The target was a TIGR02444 family protein from Gammaproteobacteria, and the sequence used may be one domain of it. The starting design was a nanobody of 126 residues, numbered sequentially along the chain shown.

Target sequence: MNLWEFSLSVYGKSGVPDACLTLQNSHGLDVNLVLFCLWLATDSRCLAGAEVEEAIALSNAWRQKMISPLRALRTEMKEWPSEESVSAFSRRTDFEELRNKVKAVELEAERWQQQMLTSLVGRSQTSEDNNLRGFSASLDLIAAQSKSCERAWNESIVFIADAHSDDFGKKVRSVLSPFQSNR

Starting design: QVQLVESGGGSVQAGGSLRLSCAASGNINSEYLMGWFRQAPGKEREGVAALLRLGGTTYYADSVKGRFTVSLDNAKNTVYLQMNSLKPEDTALYYCAAQEFHPLRPWTDDDDYIYWGQGTQVTVSA

Backbone model:
């Protein structure tokens, strides 16, 4: 199961899409990076800290240079061009088709971020991570942009892990449990 | 490539029930989110309910929770909206819509849906 397939499999479980939106909107985390770390952890693997920092840097650059500009273009196309400009050359439905192509490229760029992350696994050796301490350390690096030193987002992470399996959810809860009491 | 056809709209008195159907044709897979939207005259279109085909996860607007149920019949490739305890405020043109699921965006954002049906009218009398 590749990273994209893993992501879709957990998204198909009740509550997981809301947990992902909470991670992004309330905690400012890159959900693709979180899912990447969870995916490795399902196979008792992790990357070393230097490779996790590379994953973060690649992800930030890709989102800044590709995803954010595409999203901004799609958003601008909602209101522009003006009605005068549209009436000069086409029907609204033809312009919406063009805008739908931009939306599709934006979604494909999200898939490309996951492909870039999985390429790091091919270039770097993973370490054994049976107790998930490597996973926990990776999350610390990802959350370095967050001011939450107690990982207020732990409940969302555990919820996603539970969606994969009860056993995996228990392991993740165990390694993160001191931060769950924050609720 | 994807076509959506709604049916089942009509007139009903307050407290009544209706079931809307959305027959999907074309190449829809498990990665699609199927949404129901409604638009009353002079108001903006709003999300009512949605169903993620993968795993069958459902979403509801607060205004319809407990009264409306979205469901899927895979054999017929049809999504249903069962509407119970209807109120005059539910009067609207109801649309079925579909998108490739985007996990990082709200299900209620109609801008993310690329396939739309023609709409079916629901009228609820006091």
């Amino acid at each position: 199961m590749n990273l994209w397939e893993f992501s879709l499999s957990v998204y198909g479980k009740s509550g997981v899409p809301d947990a992902c939106l909470t991670l992004q909107n309330s905690h400012g985390l890159d959900v693709n990076l979180v899912l990447f770390c969870l995916w490795l952890a399902t196979d008792s693997r992790c990357l070393a800290g230097a490779e996790v920092e590379e994953a973060i840097a690649l992800s930030n650059a890709w989102r800044q240079k590709m995803i954010s500009p595409l999203r901004a273009l799609r958003t601008e196309m909602k209101e522009w061009p003006s009605e005068e400009s549209v009436s000069a050359f086409s029907r609204r439905t033809d312009f919406e088709e063009l805008r739908n192509k931009v939306k599709a490229v934006e979604l494909e760029a999200e898939r490309w971020q996951q492909q870039m992350l999985t390429s790091l696994v091919g270039r770097s050796q993973t370490s054994e991570d049976n107790n998930l301490r490597g996973f926990s350390a990776s999350l610390d690096l990802i959350a370095a942009q967050s001011k939450s030193c107690e990982r207020a987002w732990n409940e969302s992470i555990v919820f996603i892990a539970d969606a994969h399996s009860d056993d995996f959810g228990k392991k993740v809860r165990s390694v993160l449990s001191p931060f769950q009491s924050n609720r | 490539q994807v076509q959506l056809v709604e049916s089942g709209g009509g007139s009903v008195q307050a407290g009544g029930s209706l079931r809307l159907s959305c027959a999907a044709s074309g190449n829809i897979n498990s990665e699609y989110l199927m949404g129901w939207f409604r638009q009353a005259p002079g108001k903006e279109r709003e999300g009512v309910a949605a169903l993620l085909r993968l795993g069958g996860t459902t979403y509801y607007a607060d205004s319809v929770k407990g009264r409306f149920t979205v469901s899927l019949d895979n054999a017929k490739n049809t999504v249903y909206l069962q509407m119970n305890s209807l109120k005059p405020e539910d009067t609207a043109l109801y649309y079925c819509a579909a998108q490739e699921f985007h996990p990082l965006r709200p299900w209620t954002d109609d801008d993310d849906y690329i396939y739309w049906g023609q709409g079916t009218q629901v009228t609820v009398s006091a």

The structures and binding changes reported here are a computational model's predictions, not observations. In the starting model, the nanobody sat on a largely helical face of the target, mostly through its long CDR3. Near the tip of that loop, the binder's Phe101 and Pro103 lay against target Tyr11, and Leu104 reached target Val31. Further along, Asp111 and Asp112 met a basic patch that included target Arg74, Arg99 and Lys103. CDR2 added Leu54 against target Leu8, and CDR1 added a salt bridge from Glu31 to target Arg111.

The first variant carried D111I, in CDR3. Seemingly, its predicted affinity for the target was far lower than that of the starting design, which was kept. Asp111 had formed salt bridges with target Arg74, Arg99 and Lys103, and its backbone had hydrogen-bonded to Lys103. The model could not place the variant reliably, so its new contacts are unknown. Isoleucine has no charge or polar side-chain group to offer a basic patch, which probably contributed.

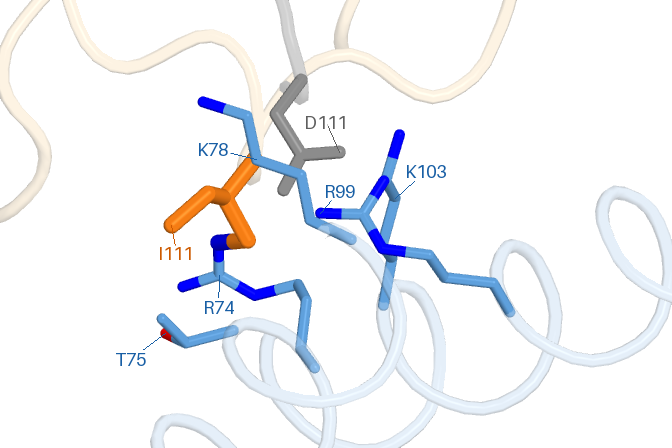
Close-up of D111I, with the old side chain in gray, the new one in orange and target residues Arg74, Thr75, Lys78, Arg99 and Lys103 in blue. Each close-up shows one of several predicted models, with close polar atoms joined by dashes; only those that persist from model to model count as bonds in the text.

The next variant combined L54Y and Y59T in CDR2 with Y113F in CDR3. My guess, from the model, is that L54Y + Y59T + Y113F strengthens binding, and the variant became the best design so far. Tyr54 kept the contact with target Leu8 and added Ser9, perhaps because its side chain is larger. Thr59 came only marginally near target Ser14, while the backbone of Phe113 hydrogen-bonded to target Lys103. Elsewhere, the binder's Phe101 gained contacts with target Trp4 and Ser7. The edits came together, so their shares are unknown.

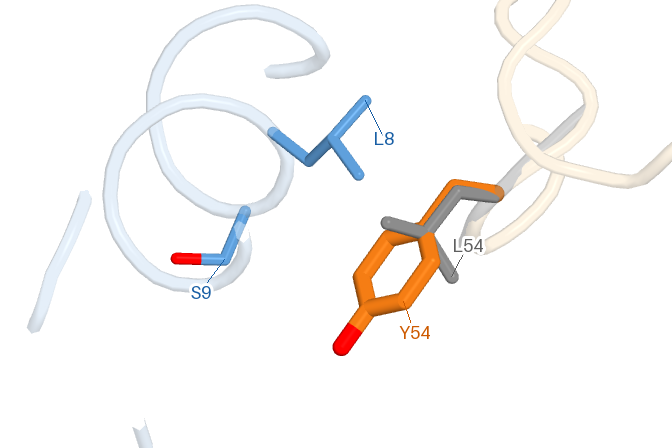
Close-up of L54Y, with the old binder laid onto the new pose and target residues Leu8 and Ser9 shown.

E31I in CDR1 was then joined with H102G and P106N in CDR3. The way I see it, E31I + H102G + P106N is a large predicted loss for binding, and it was not carried forward. Glu31 had paired with target Arg111 and also touched Trp4 and Leu8; His102 had rested on target Leu107 and Glu110, and Pro106 on target Leu21. No trustworthy pose emerged for the variant. Isoleucine cannot replace the charge of Glu31, a likely cost, but the three effects cannot be separated.

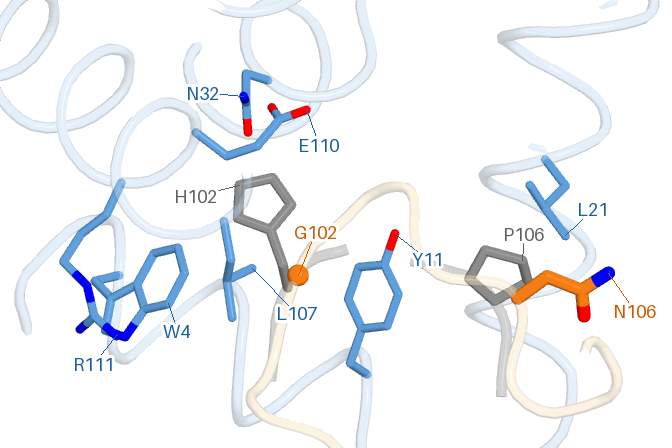
Close-up of H102G and P106N, with target residues Trp4, Tyr11, Leu21, Asn32, Leu107, Glu110 and Arg111 shown.

H102S changed a single CDR3 residue. In the model, the target bound by the H102S variant associated more readily than it did with the running best, and the edit was kept. His102 had lain against target Leu107 and Glu110; the smaller Ser102 instead hydrogen-bonded to Glu110. The neighboring Pro103 gained a contact with target Trp4, while Leu52 lost one with Gly12. A small polar side chain seemingly suited this spot beside an acidic residue.

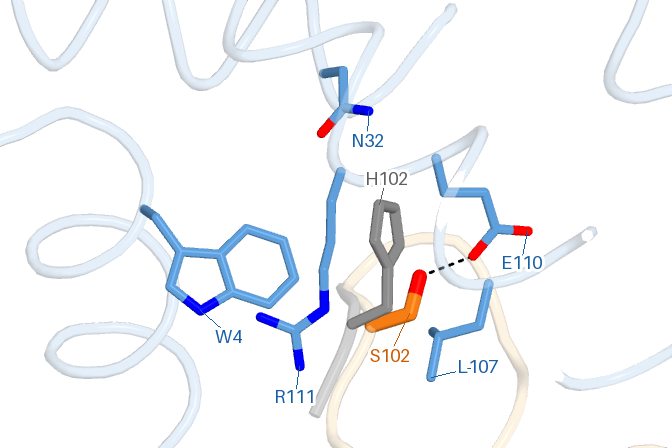
Close-up of H102S, with target residues Trp4, Asn32, Leu107, Glu110 and Arg111 shown.

Y32F in CDR1 was combined with S102G and P106Y in CDR3. If Y32F + S102G + P106Y is made, binding to the target is likely to be poorer, by the model's estimate, so the best design so far stood. Residue 32 had no steady target contact before or after. Gly102 lost the hydrogen bond to target Glu110, as glycine has no side chain to make it, and the binder's Arg105 lost its salt bridge with the same residue. Tyr106 kept target Leu21 and added Pro17, which evidently did not compensate.

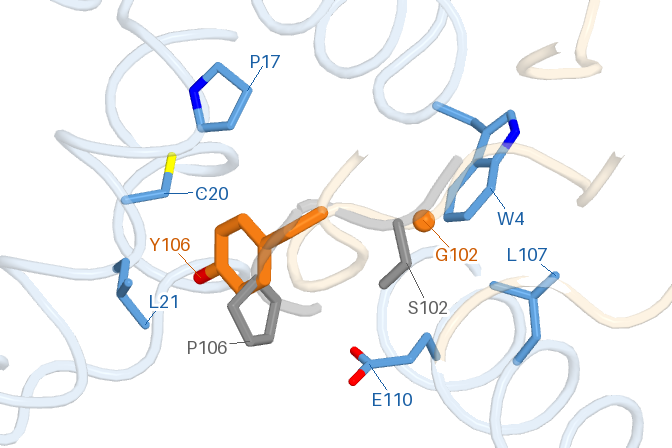
Close-up of S102G and P106Y, with target residues Trp4, Pro17, Cys20, Leu21, Leu107 and Glu110 shown.

W107E altered the CDR3 residue that hydrogen-bonded to target Asp18. The edit likely makes the binder, relative to the running best, a much looser binder in the model's terms, and it was dropped. The variant's pose was too uncertain to read. A plausible reason is charge: glutamate would bring a negative group toward the negative Asp18, where tryptophan had offered a neutral partner.

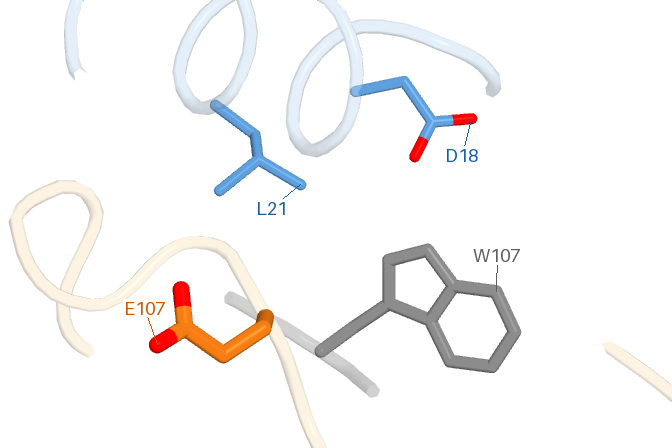
Close-up of W107E, with target residues Asp18 and Leu21 shown.

F101D replaced an aromatic CDR3 residue with an acidic one. Seemingly, the F101D variant's predicted affinity for the target was far lower than that of the running best, which remained in place. Phe101 had sat among target Trp4, Ser7, Leu8 and Tyr11. The variant had no dependable pose, but a charged side chain is a poor match for such a mostly hydrophobic, aromatic setting.

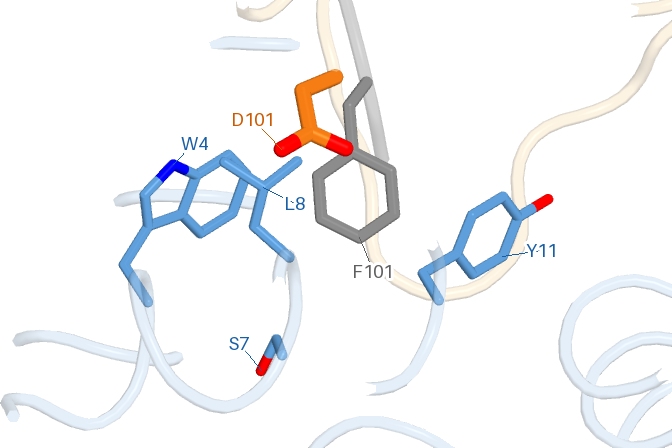
Close-up of F101D, with the variant laid onto the earlier design's pose and target residues Trp4, Ser7, Leu8 and Tyr11 shown.

S102D, R105S and P106T were made together in CDR3. My guess is that S102D + R105S + P106T weakens binding, as the model predicts, and the variant was not adopted. Asp102 paired with target Lys103 but sat close to the like-charged Glu106 and Glu110. Ser105 hydrogen-bonded to target Tyr11 but gave up Arg105's salt bridges with those two glutamates. Thr106 still touched Leu21. Replacing a positive charge and adding a negative one beside acidic residues probably hurt, though no single edit can be blamed.

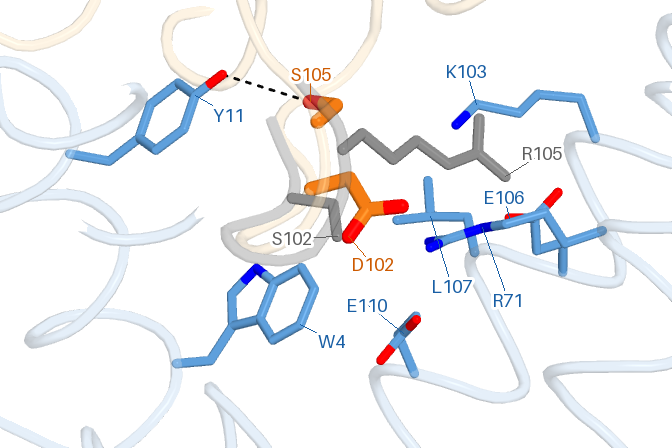
Close-up of R105S and S102D, with target residues Trp4, Tyr11, Arg71, Lys103, Glu106, Leu107 and Glu110 shown.

D111Y placed an aromatic residue at the CDR3 position facing the basic patch. The way I see it, D111Y is a severe predicted loss for binding, and Asp111 was retained. The aspartate had held salt bridges with target Arg74, Arg99 and Lys103, plus backbone hydrogen bonds to Arg74 and Lys103. The tyrosine variant could not be positioned with confidence. Tyrosine is much bulkier and lacks the negative charge, so both size and charge may have counted against it.

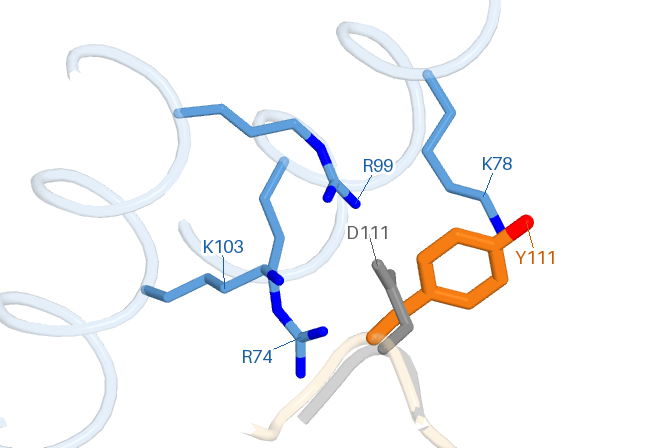
Close-up of D111Y, with the variant laid onto the earlier design's pose and target residues Arg74, Lys78, Arg99 and Lys103 shown.

F113L exchanged one hydrophobic CDR3 side chain for another. In the model, the target bound by the F113L variant associated far less readily than it did with the running best, and Phe113 stayed. Its only listed target contact was a backbone hydrogen bond to Lys103, and the variant's own pose was unreliable. The contacts therefore do not explain the size of the loss.

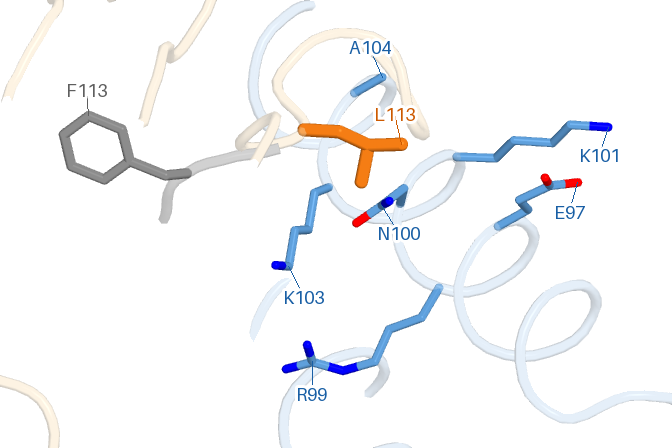
Close-up of F113L, with the variant laid onto the earlier design's pose and target residues Glu97, Arg99, Asn100, Lys101, Lys103 and Ala104 shown.

S102P changed only the CDR3 serine. If S102P is made, binding to the target is likely to be poorer, according to the model, and Ser102 was kept. Pro102 touched target Leu8 but lost the hydrogen bond to Glu110, which its nonpolar side chain cannot make. Contacts from the binder's Glu100, Pro103 and Leu104 to target Leu107, Leu35 and Glu110 also disappeared, while Trp107 gained one with Tyr11.

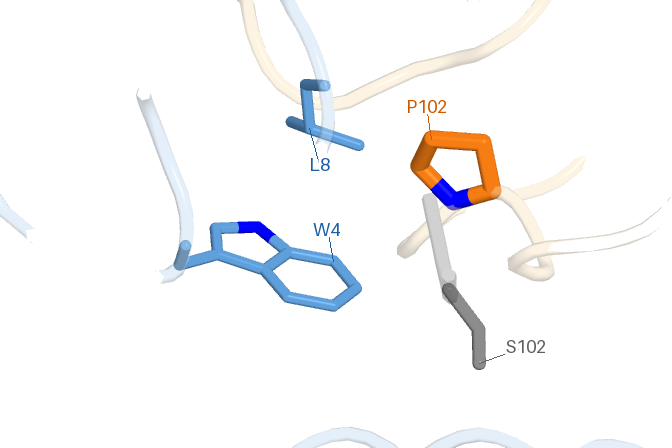
Close-up of S102P, with the old binder laid onto the new pose and target residues Trp4 and Leu8 shown.

L52F in CDR2 was combined with R105L and D111E in CDR3. L52F + R105L + D111E likely makes the binder, relative to the running best, a far looser binder by prediction, and it was set aside. Phe52 kept target Leu8 and Tyr11 and added Gly12. Leu105 retained only Leu107, losing the salt bridges with Glu106 and Glu110. Glu111 kept Arg99 and gained Lys78, but lost its pairing with Arg74 and Lys103. Lost charge pairing is a likely contributor, without isolating any edit.

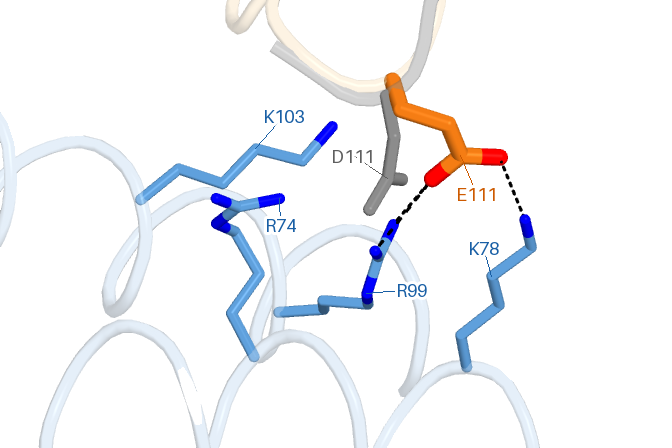
Close-up of D111E, with target residues Arg74, Lys78, Arg99 and Lys103 shown.

D111N, D112S and F113M changed three neighboring CDR3 residues. Seemingly, the D111N + D112S + F113M variant's predicted affinity for the target was about the same as that of the running best, which was not replaced. Asn111 lost the salt bridges but hydrogen-bonded to target Thr75 and Arg99, and Ser112 lost the pairing with Arg74. Met113 kept the backbone bond to Lys103. The binder's Asp110 gained a salt bridge with target Lys78, possibly offsetting some of the lost charge.

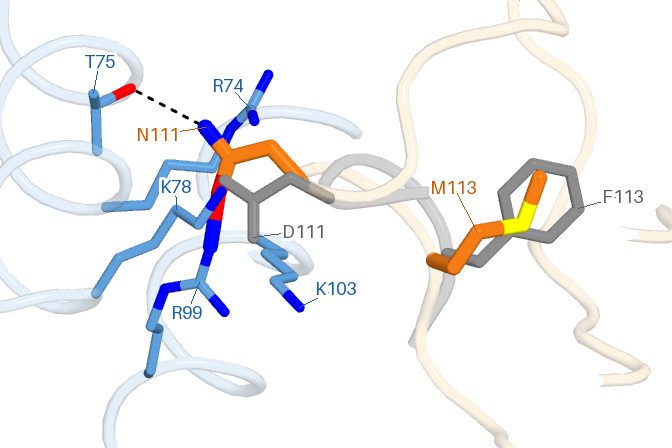
Close-up of D111N and F113M, with target residues Arg74, Thr75, Lys78, Arg99 and Lys103 shown.

Y54N in CDR2 was joined with F101I and P103V in CDR3. My guess is that Y54N + F101I + P103V weakens binding greatly, in line with the model, and none was carried forward. Asn54 lost steady contact with target Leu8 and Ser9. Ile101 kept Trp4, Leu8 and Tyr11 but not Ser7, while Val103 exchanged Trp4 and Leu35 for Tyr11. Losing two aromatic side chains probably reduced the contact surface, though the shares remain unresolved.

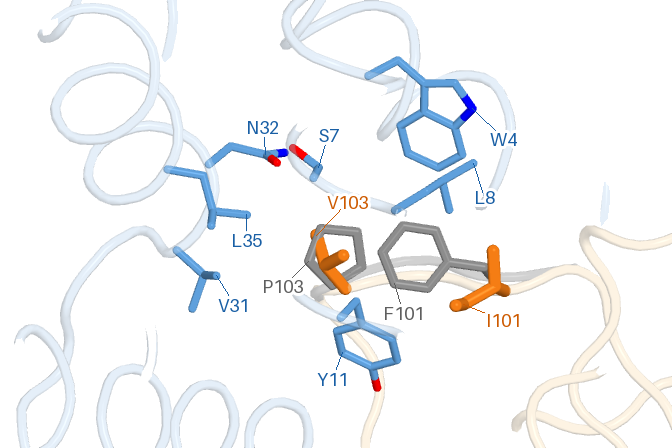
Close-up of P103V and F101I, with target residues Trp4, Ser7, Leu8, Tyr11, Val31, Asn32 and Leu35 shown.

F101Y added a hydroxyl group to the CDR3 phenylalanine. The way I see it, F101Y is a predicted loss for binding, and Phe101 was retained. Tyr101 kept every contact, with target Trp4, Ser7, Leu8 and Tyr11, and even gained a hydrogen bond to the backbone of Ser7. The added polar group may have carried a cost in this mostly hydrophobic setting, but the contacts alone do not show one.

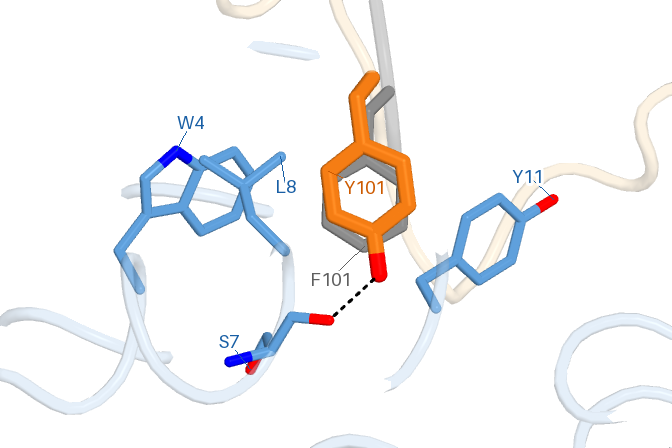
Close-up of F101Y, with target residues Trp4, Ser7, Leu8 and Tyr11 shown.

T57K in CDR2 was combined with F101Y and P106Y in CDR3. In the model, the target bound by the T57K + F101Y + P106Y variant associated far less readily than it did with the running best, which stood. Lys57 lost the hydrogen bonds to the backbone of target Gly12 and Lys13, and its charge sat near that of Lys13, a probable penalty. Tyr101 again bonded to Ser7, and Tyr106 gained Asp18. Meanwhile the binder's Ser102 and Arg105 lost their polar contacts with Glu110.

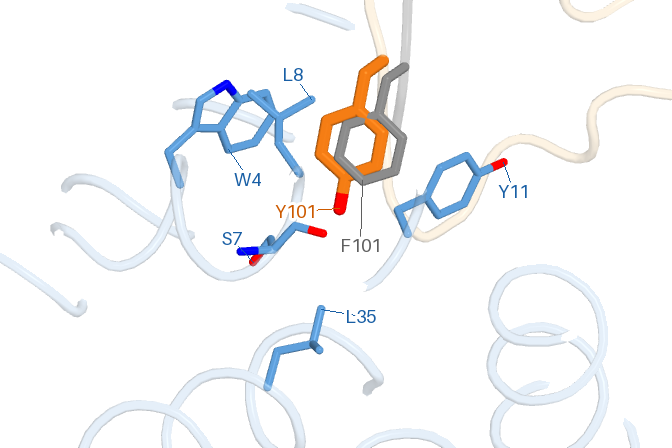
Close-up of F101Y in the variant with T57K and P106Y, with target residues Trp4, Ser7, Leu8, Tyr11 and Leu35 shown.

I114F enlarged a hydrophobic residue near the end of CDR3. If I114F is made, binding to the target is likely to be comparable, by the model's estimate, and Ile114 was kept. Phe114 still rested on target Lys103 and Ala104, with a backbone hydrogen bond to Asn100 replacing the earlier packing there. The binder's Asp112 gained a salt bridge with target Arg71. Both side chains are hydrophobic, which may be why the swap was tolerated.

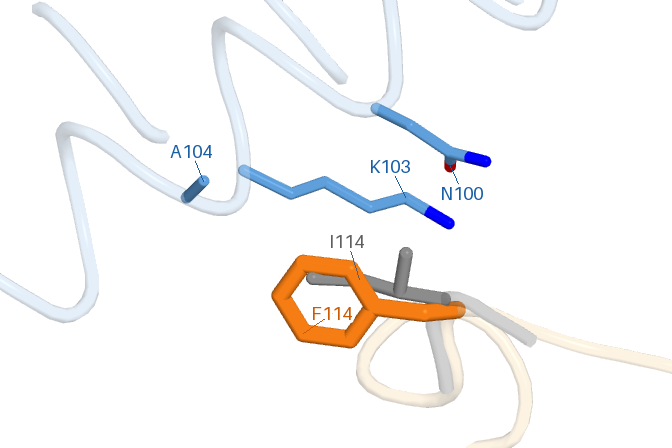
Close-up of I114F, with target residues Asn100, Lys103 and Ala104 shown.

F113Y restored the tyrosine that the starting design had at this CDR3 position. F113Y likely makes the binder, relative to the running best, a tighter binder in the model's prediction, and it became the best design so far. The backbone hydrogen bond to target Lys103 was unchanged, and Ile114 lost its contact with Ala104. No target residue lay close to the new side chain, so the contacts do not explain the gain.

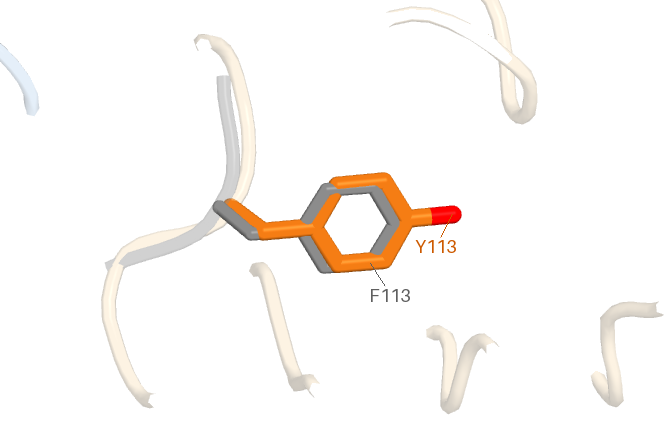
Close-up of F113Y, with the old side chain in gray and the new one in orange; no target residue is close enough to be drawn.

That last variant was the overall best, with predicted binding far better than that of the starting design. It differed from the start by L54Y, Y59T and H102S.

Final design: QVQLVESGGGSVQAGGSLRLSCAASGNINSEYLMGWFRQAPGKEREGVAALLRYGGTTTYADSVKGRFTVSLDNAKNTVYLQMNSLKPEDTALYYCAAQEFSPLRPWTDDDDYIYWGQGTQVTVSA

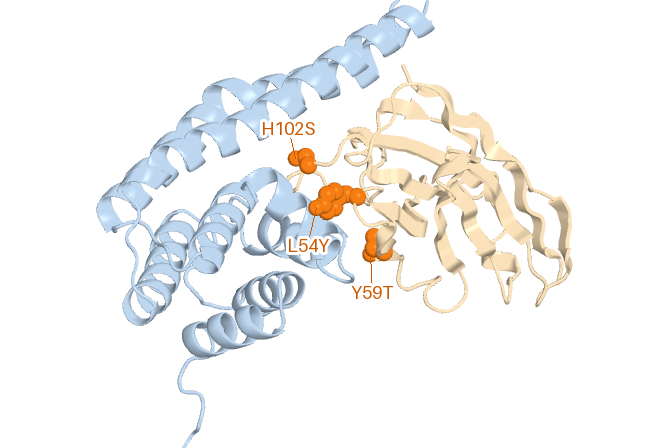
The whole final complex, with the target in pale blue, the binder in pale orange and the side chains that differ from the start as orange spheres.

Taken together, the predictions favored a binder that matches two kinds of surface on this target. Around target Trp4, Leu8 and Tyr11, they favored phenylalanine at 101: aspartate was much worse and even tyrosine was worse, while isoleucine failed only in company. Tyrosine at 54 arrived in a favorable combination, and its replacement by asparagine fell within a poor one.

At 102, beside target Glu110, serine was preferred to histidine and proline; glycine and aspartate appeared only in losing combinations. Arg105 seems worth keeping for its salt bridges with target Glu106 and Glu110, though its replacements were never isolated. Trp107 should not become acidic near target Asp18. Glu31, paired with target Arg111, and Thr57, near target Lys13, are also sensible to keep, with the same doubt about combined edits.

Against the basic patch of target Arg74, Arg99 and Lys103, position 111 favored a compact polar side chain. Aspartate served well, and asparagine was tolerated alongside two other edits, so the charge may not be indispensable; isoleucine and tyrosine were strongly disfavored. Position 113 favored tyrosine over phenylalanine and disfavored leucine, for reasons the contacts leave open. Position 114 accepted either isoleucine or phenylalanine. The main things to avoid are charge or added polarity at 101, acidic groups near the target's acidic residues, and bulky or purely hydrophobic replacements at 111.